User: The target is a DUF6673 domain-containing protein from Erysipelotrichales.

Target sequence: MSQYKIPEWEINGVKLPFDFDDLDTMERYKKALAQMNKDAKTVIVEGDRAEIIKSHYDIFSKVYDTIFGEGTSEKIFKGKANLRQCFETYDNFVEFVKQCRNRSDNAYNQRMQKYIGKDKRNKRKHK

Starting nanobody, numbered sequentially along the chain: QVQLQESGGGLVQAGGSLRLSCAASGTTFKYSVVGWYRQAPGKEREFVAAIYLLGATDYADSVKGRFTISRDNAKNTVYLQMNSLKPEDTAVYYCAVYDLLSSSMRIRPYWGQGTQVTVSS

The two are predicted to dock like this:
């Protein structure tokens, strides 16, 4: 029986499970990104700095709450809206997701190599 | 100090393509919103396209389906791919950068000097 470990995003003392191979997780992730892309056109980019900070904080908060559950952004940010922290936290999340994707791809390639032969596939891949 | 350099303009026949570039320095580019605007002689500057934080894009109705905005954060550069060009697209094209991490009390865009695009019929 294989041991299955769910990766955890660790940020500001919070540990958040994120399973790149789980359908429900991927559906929430896609929903969060779609909503963020829609909302990004409504952010305030010119004018009053406080409004700029709040508009960005709200968009990022919705991402984490959609993926990980209501109340998550409050745990991550401890109820404080800081624009630089918003950007740096999202960069951290993107890098974490990238690592999850790479791990999943590597595991898949190892299974397929066992059954199909890696060398023939390498000749035809160009991506 | 933020500095912007547009390039890629020129003369092209109707139906042709051009790719504009906007290279930025002096800003944290990946946290900036970048827009393209254009101004024809005797007209007001008008919005063309924008790429927002995290890759969301927006386009003026007159260019949807023909123009594509993209960014390369490693090169601090935004591109505007312009296909199926029309004489009506003739204008000076300007890059605008909204530096959201500026220390200013109010955020205003930084503008490049512009690049001329001329589409002949």
């Amino acid at each position: 029986m294989s041991q299955y470990k769910i990766p955890e995003w660790e940020i500001n003392g919070v540990k958040l499970p994120f399973d790149f191979d789980d359908l429900d997780t991927m559906e929430r992730y896609k929903k969060a990104l779609a909503q963020m892309n829609k909302d990004a056109k409504t952010v305030i980019v010119e004018g009053d700095r406080a409004e700029i900070i709040k508009s960005h904080y709200d968009i990022f908060s919705k991402v984490y709450d959609t993926i990980f559950g209501e109340g998550t952004s409050e745990k991550i940010f401890k109820g404080k809206a800081n624009l630089r922290q918003c950007f740096e936290t999202y960069d951290n999340f993107v890098e974490f997701v990238k690592q999850c994707r790479n791990r999943s791809d590597n595991a898949y390639n190892q299974r397929m190599q066992k059954y199909i032969g890696k060398d023939k596939r390498n000749k035809r891949k160009h991506k | 100090q933020v500095q912007l350099q547009e390039s890629g303009g020129g003369l092209v026949q109707a139906g042709g393509s051009l790719r504009l570039s906007c290279a930025a320095s002096g800003t944290t580019f990946k946290y900036s919103v970048v827009g393209w605007y254009r101004q024809a002689p005797g007209k007001e500057r008008e919005f063309v396209a924008a790429i927002y934080l995290l890759g969301a894009t927006d386009y003026a109705d007159s260019v949807k389906g023909r123009f594509t905005i993209s960014r390369d954060n490693a090169k601090n550069t935004v591109y505007l791919q312009m296909n199926s060009l029309k004489p009506e697209d003739t204008a000076v094209y300007y890059c605008a950068v909204y530096d959201l991490l500026s220390s200013s009390m109010r955020i205003r865009p930084y503008w490049g000097q512009g690049t001329q695009v001329t589409v002949s019929s």

Advisor: Every structure and effect on binding described here is computed by a prediction model, not measured.

User: What does Ile107→Arg in the binder's CDR3 do?

Advisor: Predicted binding is reduced. Ile107 rests against the target's Ile52 and forms a backbone hydrogen bond with its Gly47. With arginine, the binder cannot be placed reliably, perhaps because a long, charged side chain suits that hydrophobic contact poorly. The starting design remains the current lead.

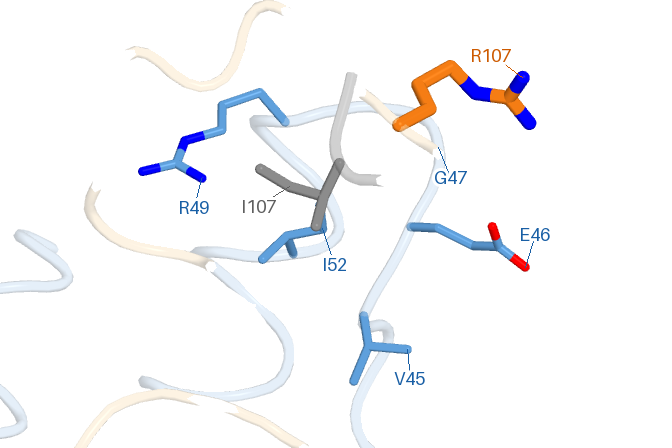
Ile107→Arg, with the old side chain gray, the new one orange, and target residues including Gly47 and Ile52 blue. Dashes in these pictures mark polar contacts in a single prediction; the discussion ignores those that don't recur across predictions.

User: What about Leu101→Phe in the same loop?

Advisor: It is predicted to be harmless, with no real gain. Both side chains lie against the target's Leu83, Arg84 and Phe87, suggesting that this helical patch accepts either hydrophobic shape. The current lead keeps leucine.

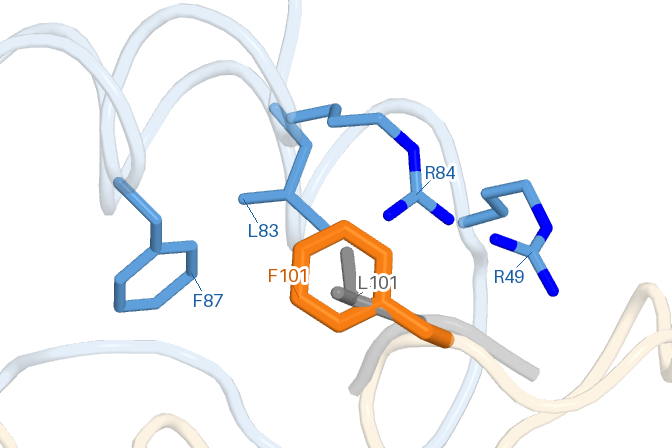
Leu101→Phe beside target residues Leu83, Arg84 and Phe87.

User: And Asp58→Asn in CDR2?

Advisor: This ranks higher and becomes the current lead. Asp58 touches the target's Lys41, whereas the uncharged asparagine has no consistent partner in this design. The contacts do not explain the gain.

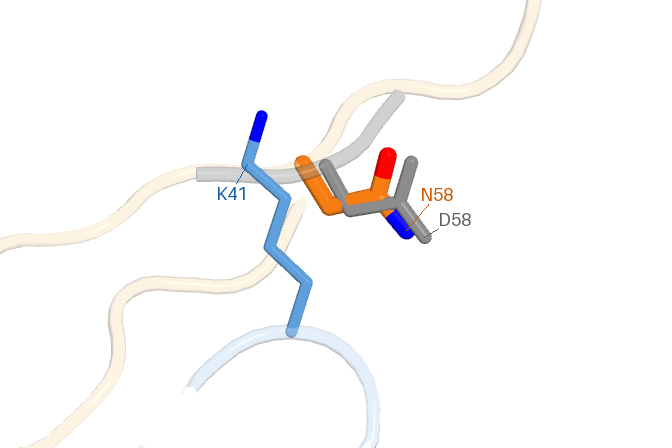
Asp58→Asn beside the target's Lys41.

User: How does Leu101→Gln fare?

Advisor: The variant is expected to be a much weaker binder and is dropped. Leucine covers the target's Leu83, Arg84 and Phe87, while glutamine yields no dependable bound structure. A polar amide is probably a poor match for this largely hydrophobic patch.

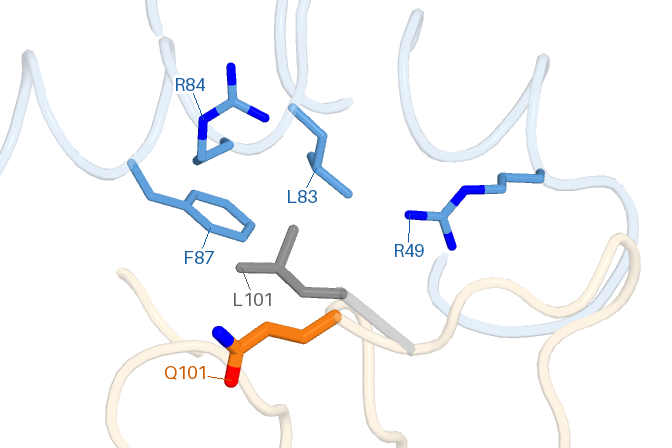
Leu101→Gln with target residues Leu83, Arg84 and Phe87.

User: What happens with Tyr52→Arg and Leu54→Val together in CDR2?

Advisor: Predicted binding is greatly improved, and both enter the current lead. Tyr52 leans on the target's Ala40, whereas arginine lies along its Lys41 and hydrogen-bonds to the backbone of Lys41 and Val43. The smaller Val54 keeps leucine's contacts with the target's Met36 and Tyr90 but gives up Phe60. Meanwhile, the binder's Leu53 gains contacts with target residues Ala40, Ile59 and Phe60.

Arginine is a good donor to backbone carbonyls, and valine may leave its neighbour more room, but this round cannot separate their contributions.

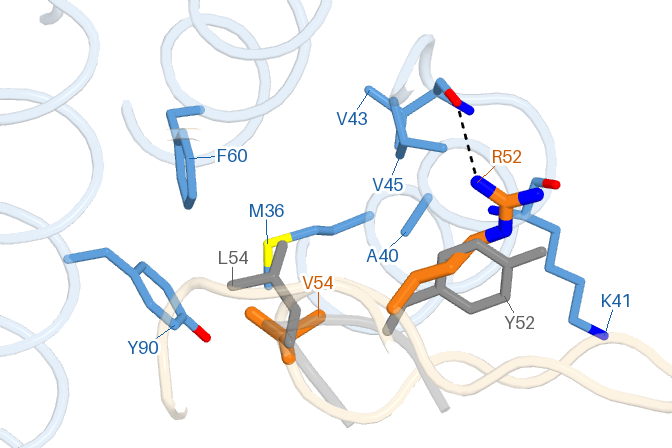
Tyr52→Arg and Leu54→Val among target residues including Met36, Lys41, Val43, Phe60 and Tyr90.

User: What does Thr57→Tyr in CDR2 do?

Advisor: Predicted binding is essentially unchanged, so threonine stays. Either residue only grazes the target's Lys41. Elsewhere, the binder's Tyr31 gains contact with the target's Glu88, while Val54 leaves the target's Met36, and Arg52 and Asn58 lose hydrogen bonds to the target backbone at Val43 and Lys41, respectively. These shifts seem to have little net effect.

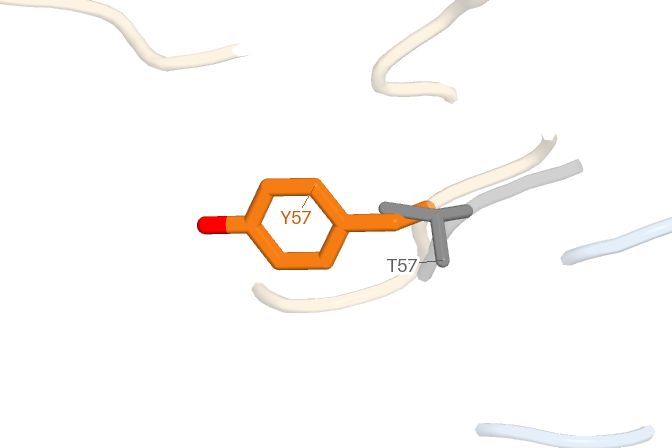
Thr57→Tyr, with no target residue close enough to be drawn.

User: And Arg106→His in CDR3?

Advisor: It ranks about level with the current lead and is not adopted. Histidine sits against the target's Gly47 just as arginine does, so that contact apparently needs neither arginine's length nor its full positive charge.

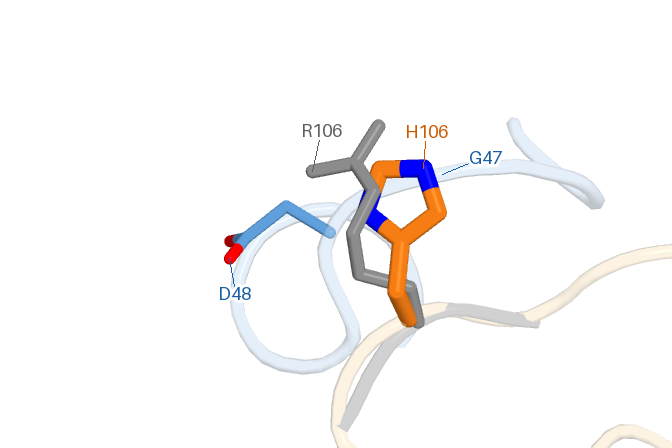
Arg106→His near the target's Gly47 and Asp48.

User: What about pairing Ala56→Asn in CDR2 with Arg106→Glu?

Advisor: The pair is predicted to be very harmful, and neither is kept. In the current lead, Ala56 meets the target's Ala40 and Arg106 meets its Gly47; the variant has no trustworthy placement. Asparagine might crowd the helix, or glutamate might be repelled by the target's nearby Asp48. Either replacement, or both, could be responsible.

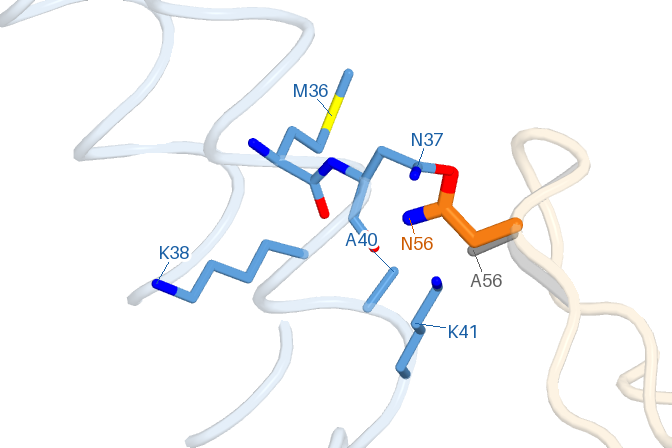
Ala56→Asn, overlaid on the earlier pose, near target residues including Asn37, Ala40 and Lys41.

User: How do Arg52→Tyr and, in CDR3, Met105→Gly do together?

Advisor: This variant is predicted to bind more weakly, so the current lead stands. Tyrosine touches the target's Ala40, Lys41 and Val43 but lacks arginine's hydrogen bonds. The binder's Ala56 shifts from the target's Ala40 to Asn37, Leu53 loses the target's Ile59, and Asn58 loses its bond to the target's Lys41 backbone.

Gly105 preserves methionine's backbone bond with the target's Arg49. That points toward position 52 as the cause, although glycine's flexibility could also contribute.

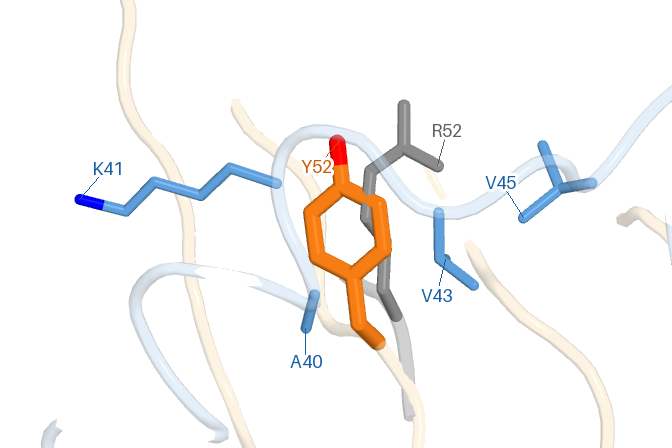
Arg52→Tyr beside target residues Ala40, Lys41, Val43 and Val45.

User: What is predicted for Leu101→Asp?

Advisor: It ranks far lower and is discarded. Leucine's packing against the target's Leu83, Arg84 and Phe87 gives way to an uncertain binding arrangement. Taken with glutamine and phenylalanine, this suggests that the site needs hydrophobic bulk, despite the positive charge on Arg84.

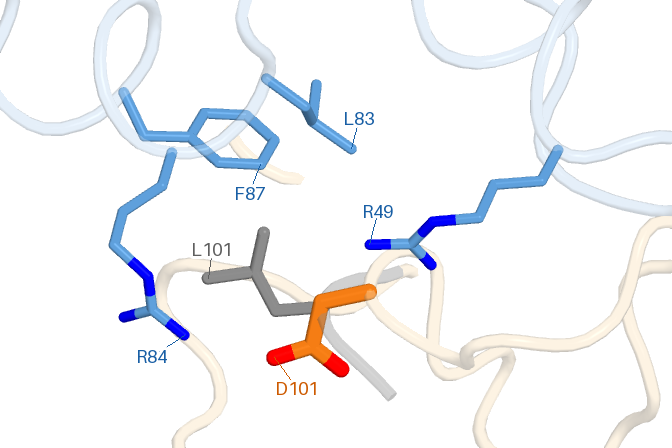
Leu101→Asp, overlaid on the earlier pose, with the target's Leu83, Arg84 and Phe87.

User: And Met105→Thr?

Advisor: Predicted binding stays about the same, and methionine is retained. Threonine makes the same backbone hydrogen bond to the target's Arg49 as methionine and glycine. Because the bond joins two main chains, the side chain probably matters little to it.

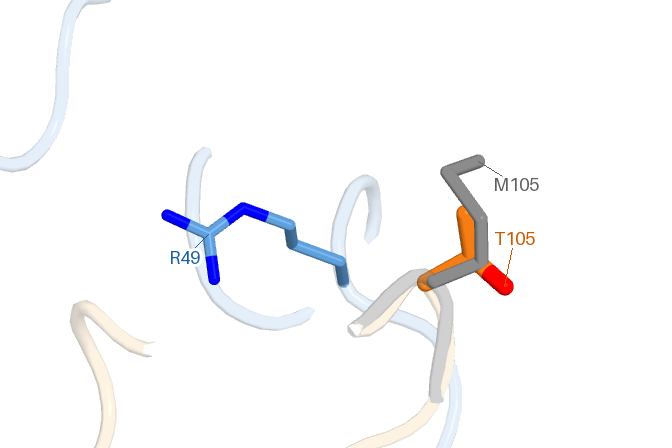
Met105→Thr beside the target's Arg49.

User: How does Ile107→His compare?

Advisor: A weaker binder is expected, so isoleucine stays. Histidine keeps the contacts with the target's Gly47 and Ile52, touches its Glu46 and Arg49, and hydrogen-bonds to Arg49. However, the binder's Pro109 loses contact with Glu46. As with arginine, a more polar side chain may suit the target's Ile52 less well, and the added contacts do not appear to compensate.

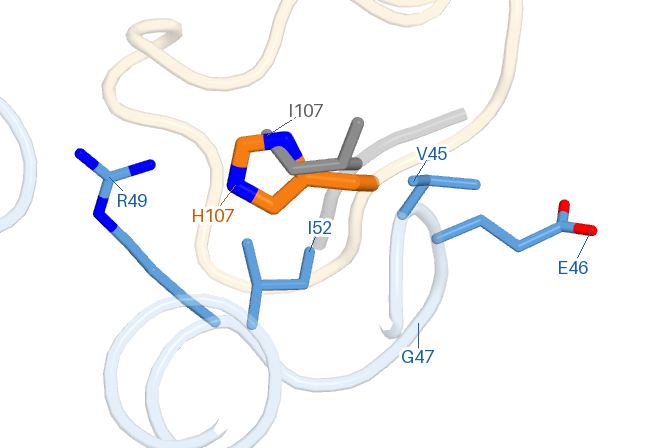
Ile107→His among target residues Glu46, Gly47, Arg49 and Ile52.

User: What does Leu53→Ile in CDR2 do?

Advisor: It is predicted to be helpful and joins the current lead. Leucine contacts the target's Ala40, His56, Ile59 and Phe60. Isoleucine keeps the first two and trades the others for Phe87, while the binder's Val54 picks up Phe60. Branching closer to the backbone may let these two binder residues fit the hydrophobic surface between the helices better.

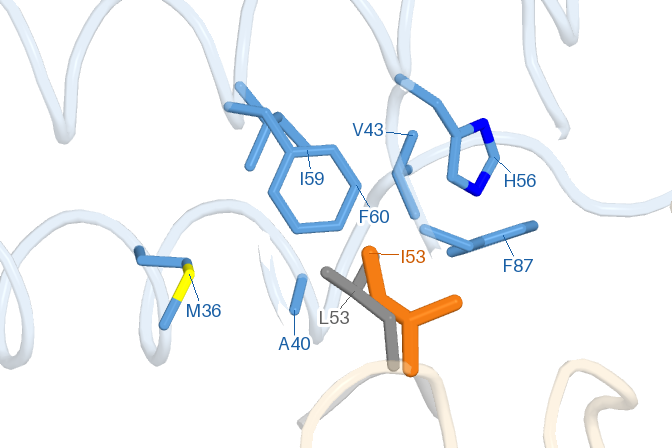
Leu53→Ile among target residues including Ala40, His56, Ile59, Phe60 and Phe87.

User: What about Ile107→Asn with Pro109→Lys in CDR3?

Advisor: Predicted binding is sharply reduced, and both are left out. Ile107 engages the target's Gly47 and Ile52, and Pro109 its Glu46, but neither new residue holds a consistent contact. The binder's Leu100, Met105 and Arg106 also lose the target's His56, Arg49 and Gly47, respectively. Removing a hydrophobic anchor and a rigid proline together may unsettle the loop, though their shares are unknown.

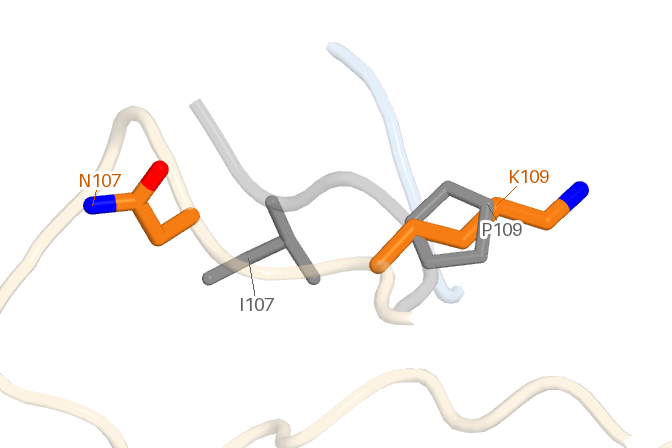
Ile107→Asn and Pro109→Lys, with the old binder overlaid on the new pose.

User: And Leu100→Arg in CDR3?

Advisor: The design is predicted to bind far more weakly, so leucine remains. Leu100 nestles among the target's Val45, His56 and Phe87, whereas arginine leaves the complex without a reliable pose. Burying a large, charged group there is probably costly.

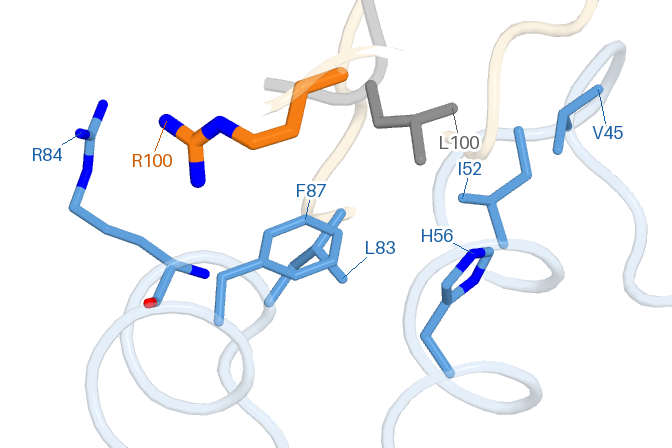
Leu100→Arg, overlaid on the earlier pose, with target residues including Val45, His56 and Phe87.

User: How does Thr57→Tyr fare alongside Pro109→Thr?

Advisor: The pair ranks much lower and is not carried forward. Position 57 still only brushes the target's Lys41, while Thr109 hardly reaches the target's Glu46, on which proline rests. The binder's Tyr31 and Val54 also lose packing against the target's Asp91 and Phe60, respectively. Since Thr57→Tyr alone is neutral in an earlier lead, the likelier cause is losing proline, whose ring may hold CDR3 in shape.

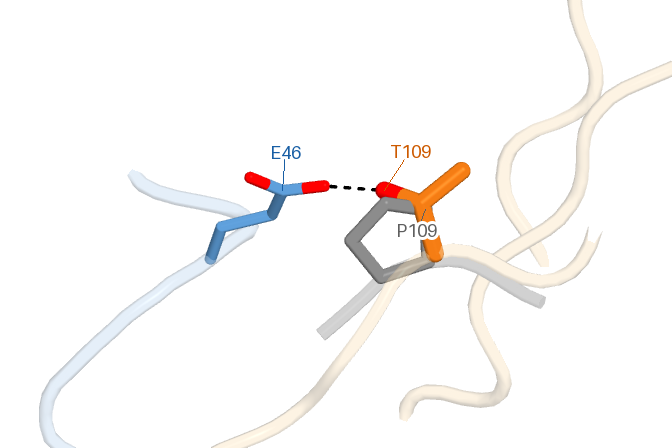
Pro109→Thr beside the target's Glu46.

User: Which design ranks highest overall?

Advisor: The current lead, carrying Tyr52→Arg, Leu53→Ile, Leu54→Val and Asp58→Asn. It is predicted to bind far more tightly than the start, with a confidently modelled interface.

Its sequence: QVQLQESGGGLVQAGGSLRLSCAASGTTFKYSVVGWYRQAPGKEREFVAAIRIVGATNYADSVKGRFTISRDNAKNTVYLQMNSLKPEDTAVYYCAVYDLLSSSMRIRPYWGQGTQVTVSS

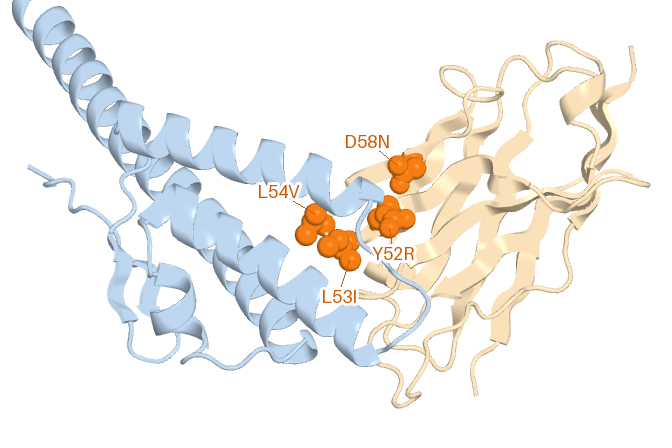
The whole final complex, with the target pale blue, the binder pale orange, and side chains that differ from the start as orange spheres.

User: What does this target want from a binder?

Advisor: In CDR3, the predictions favor hydrophobic anchors: leucine at 100 and leucine or phenylalanine at 101 around the target's Phe87, and isoleucine at 107 against its Ile52. They also favor keeping Pro109 against the target's Glu46.

In CDR2, they favor Arg52 and a neutral Asn58, which hydrogen-bond to the target backbone in the final design, with Ile53 and Val54 packing against the helices. In CDR1, Lys30 forms a salt bridge and Tyr31 a hydrogen bond with the target's Asp91, though neither is varied.

Tyr57, Thr105 and His106 each appear tolerated in the binder. The predictions argue against charge at 100, polar or charged residues at 101 and 107, and combining Asn56 with Glu106.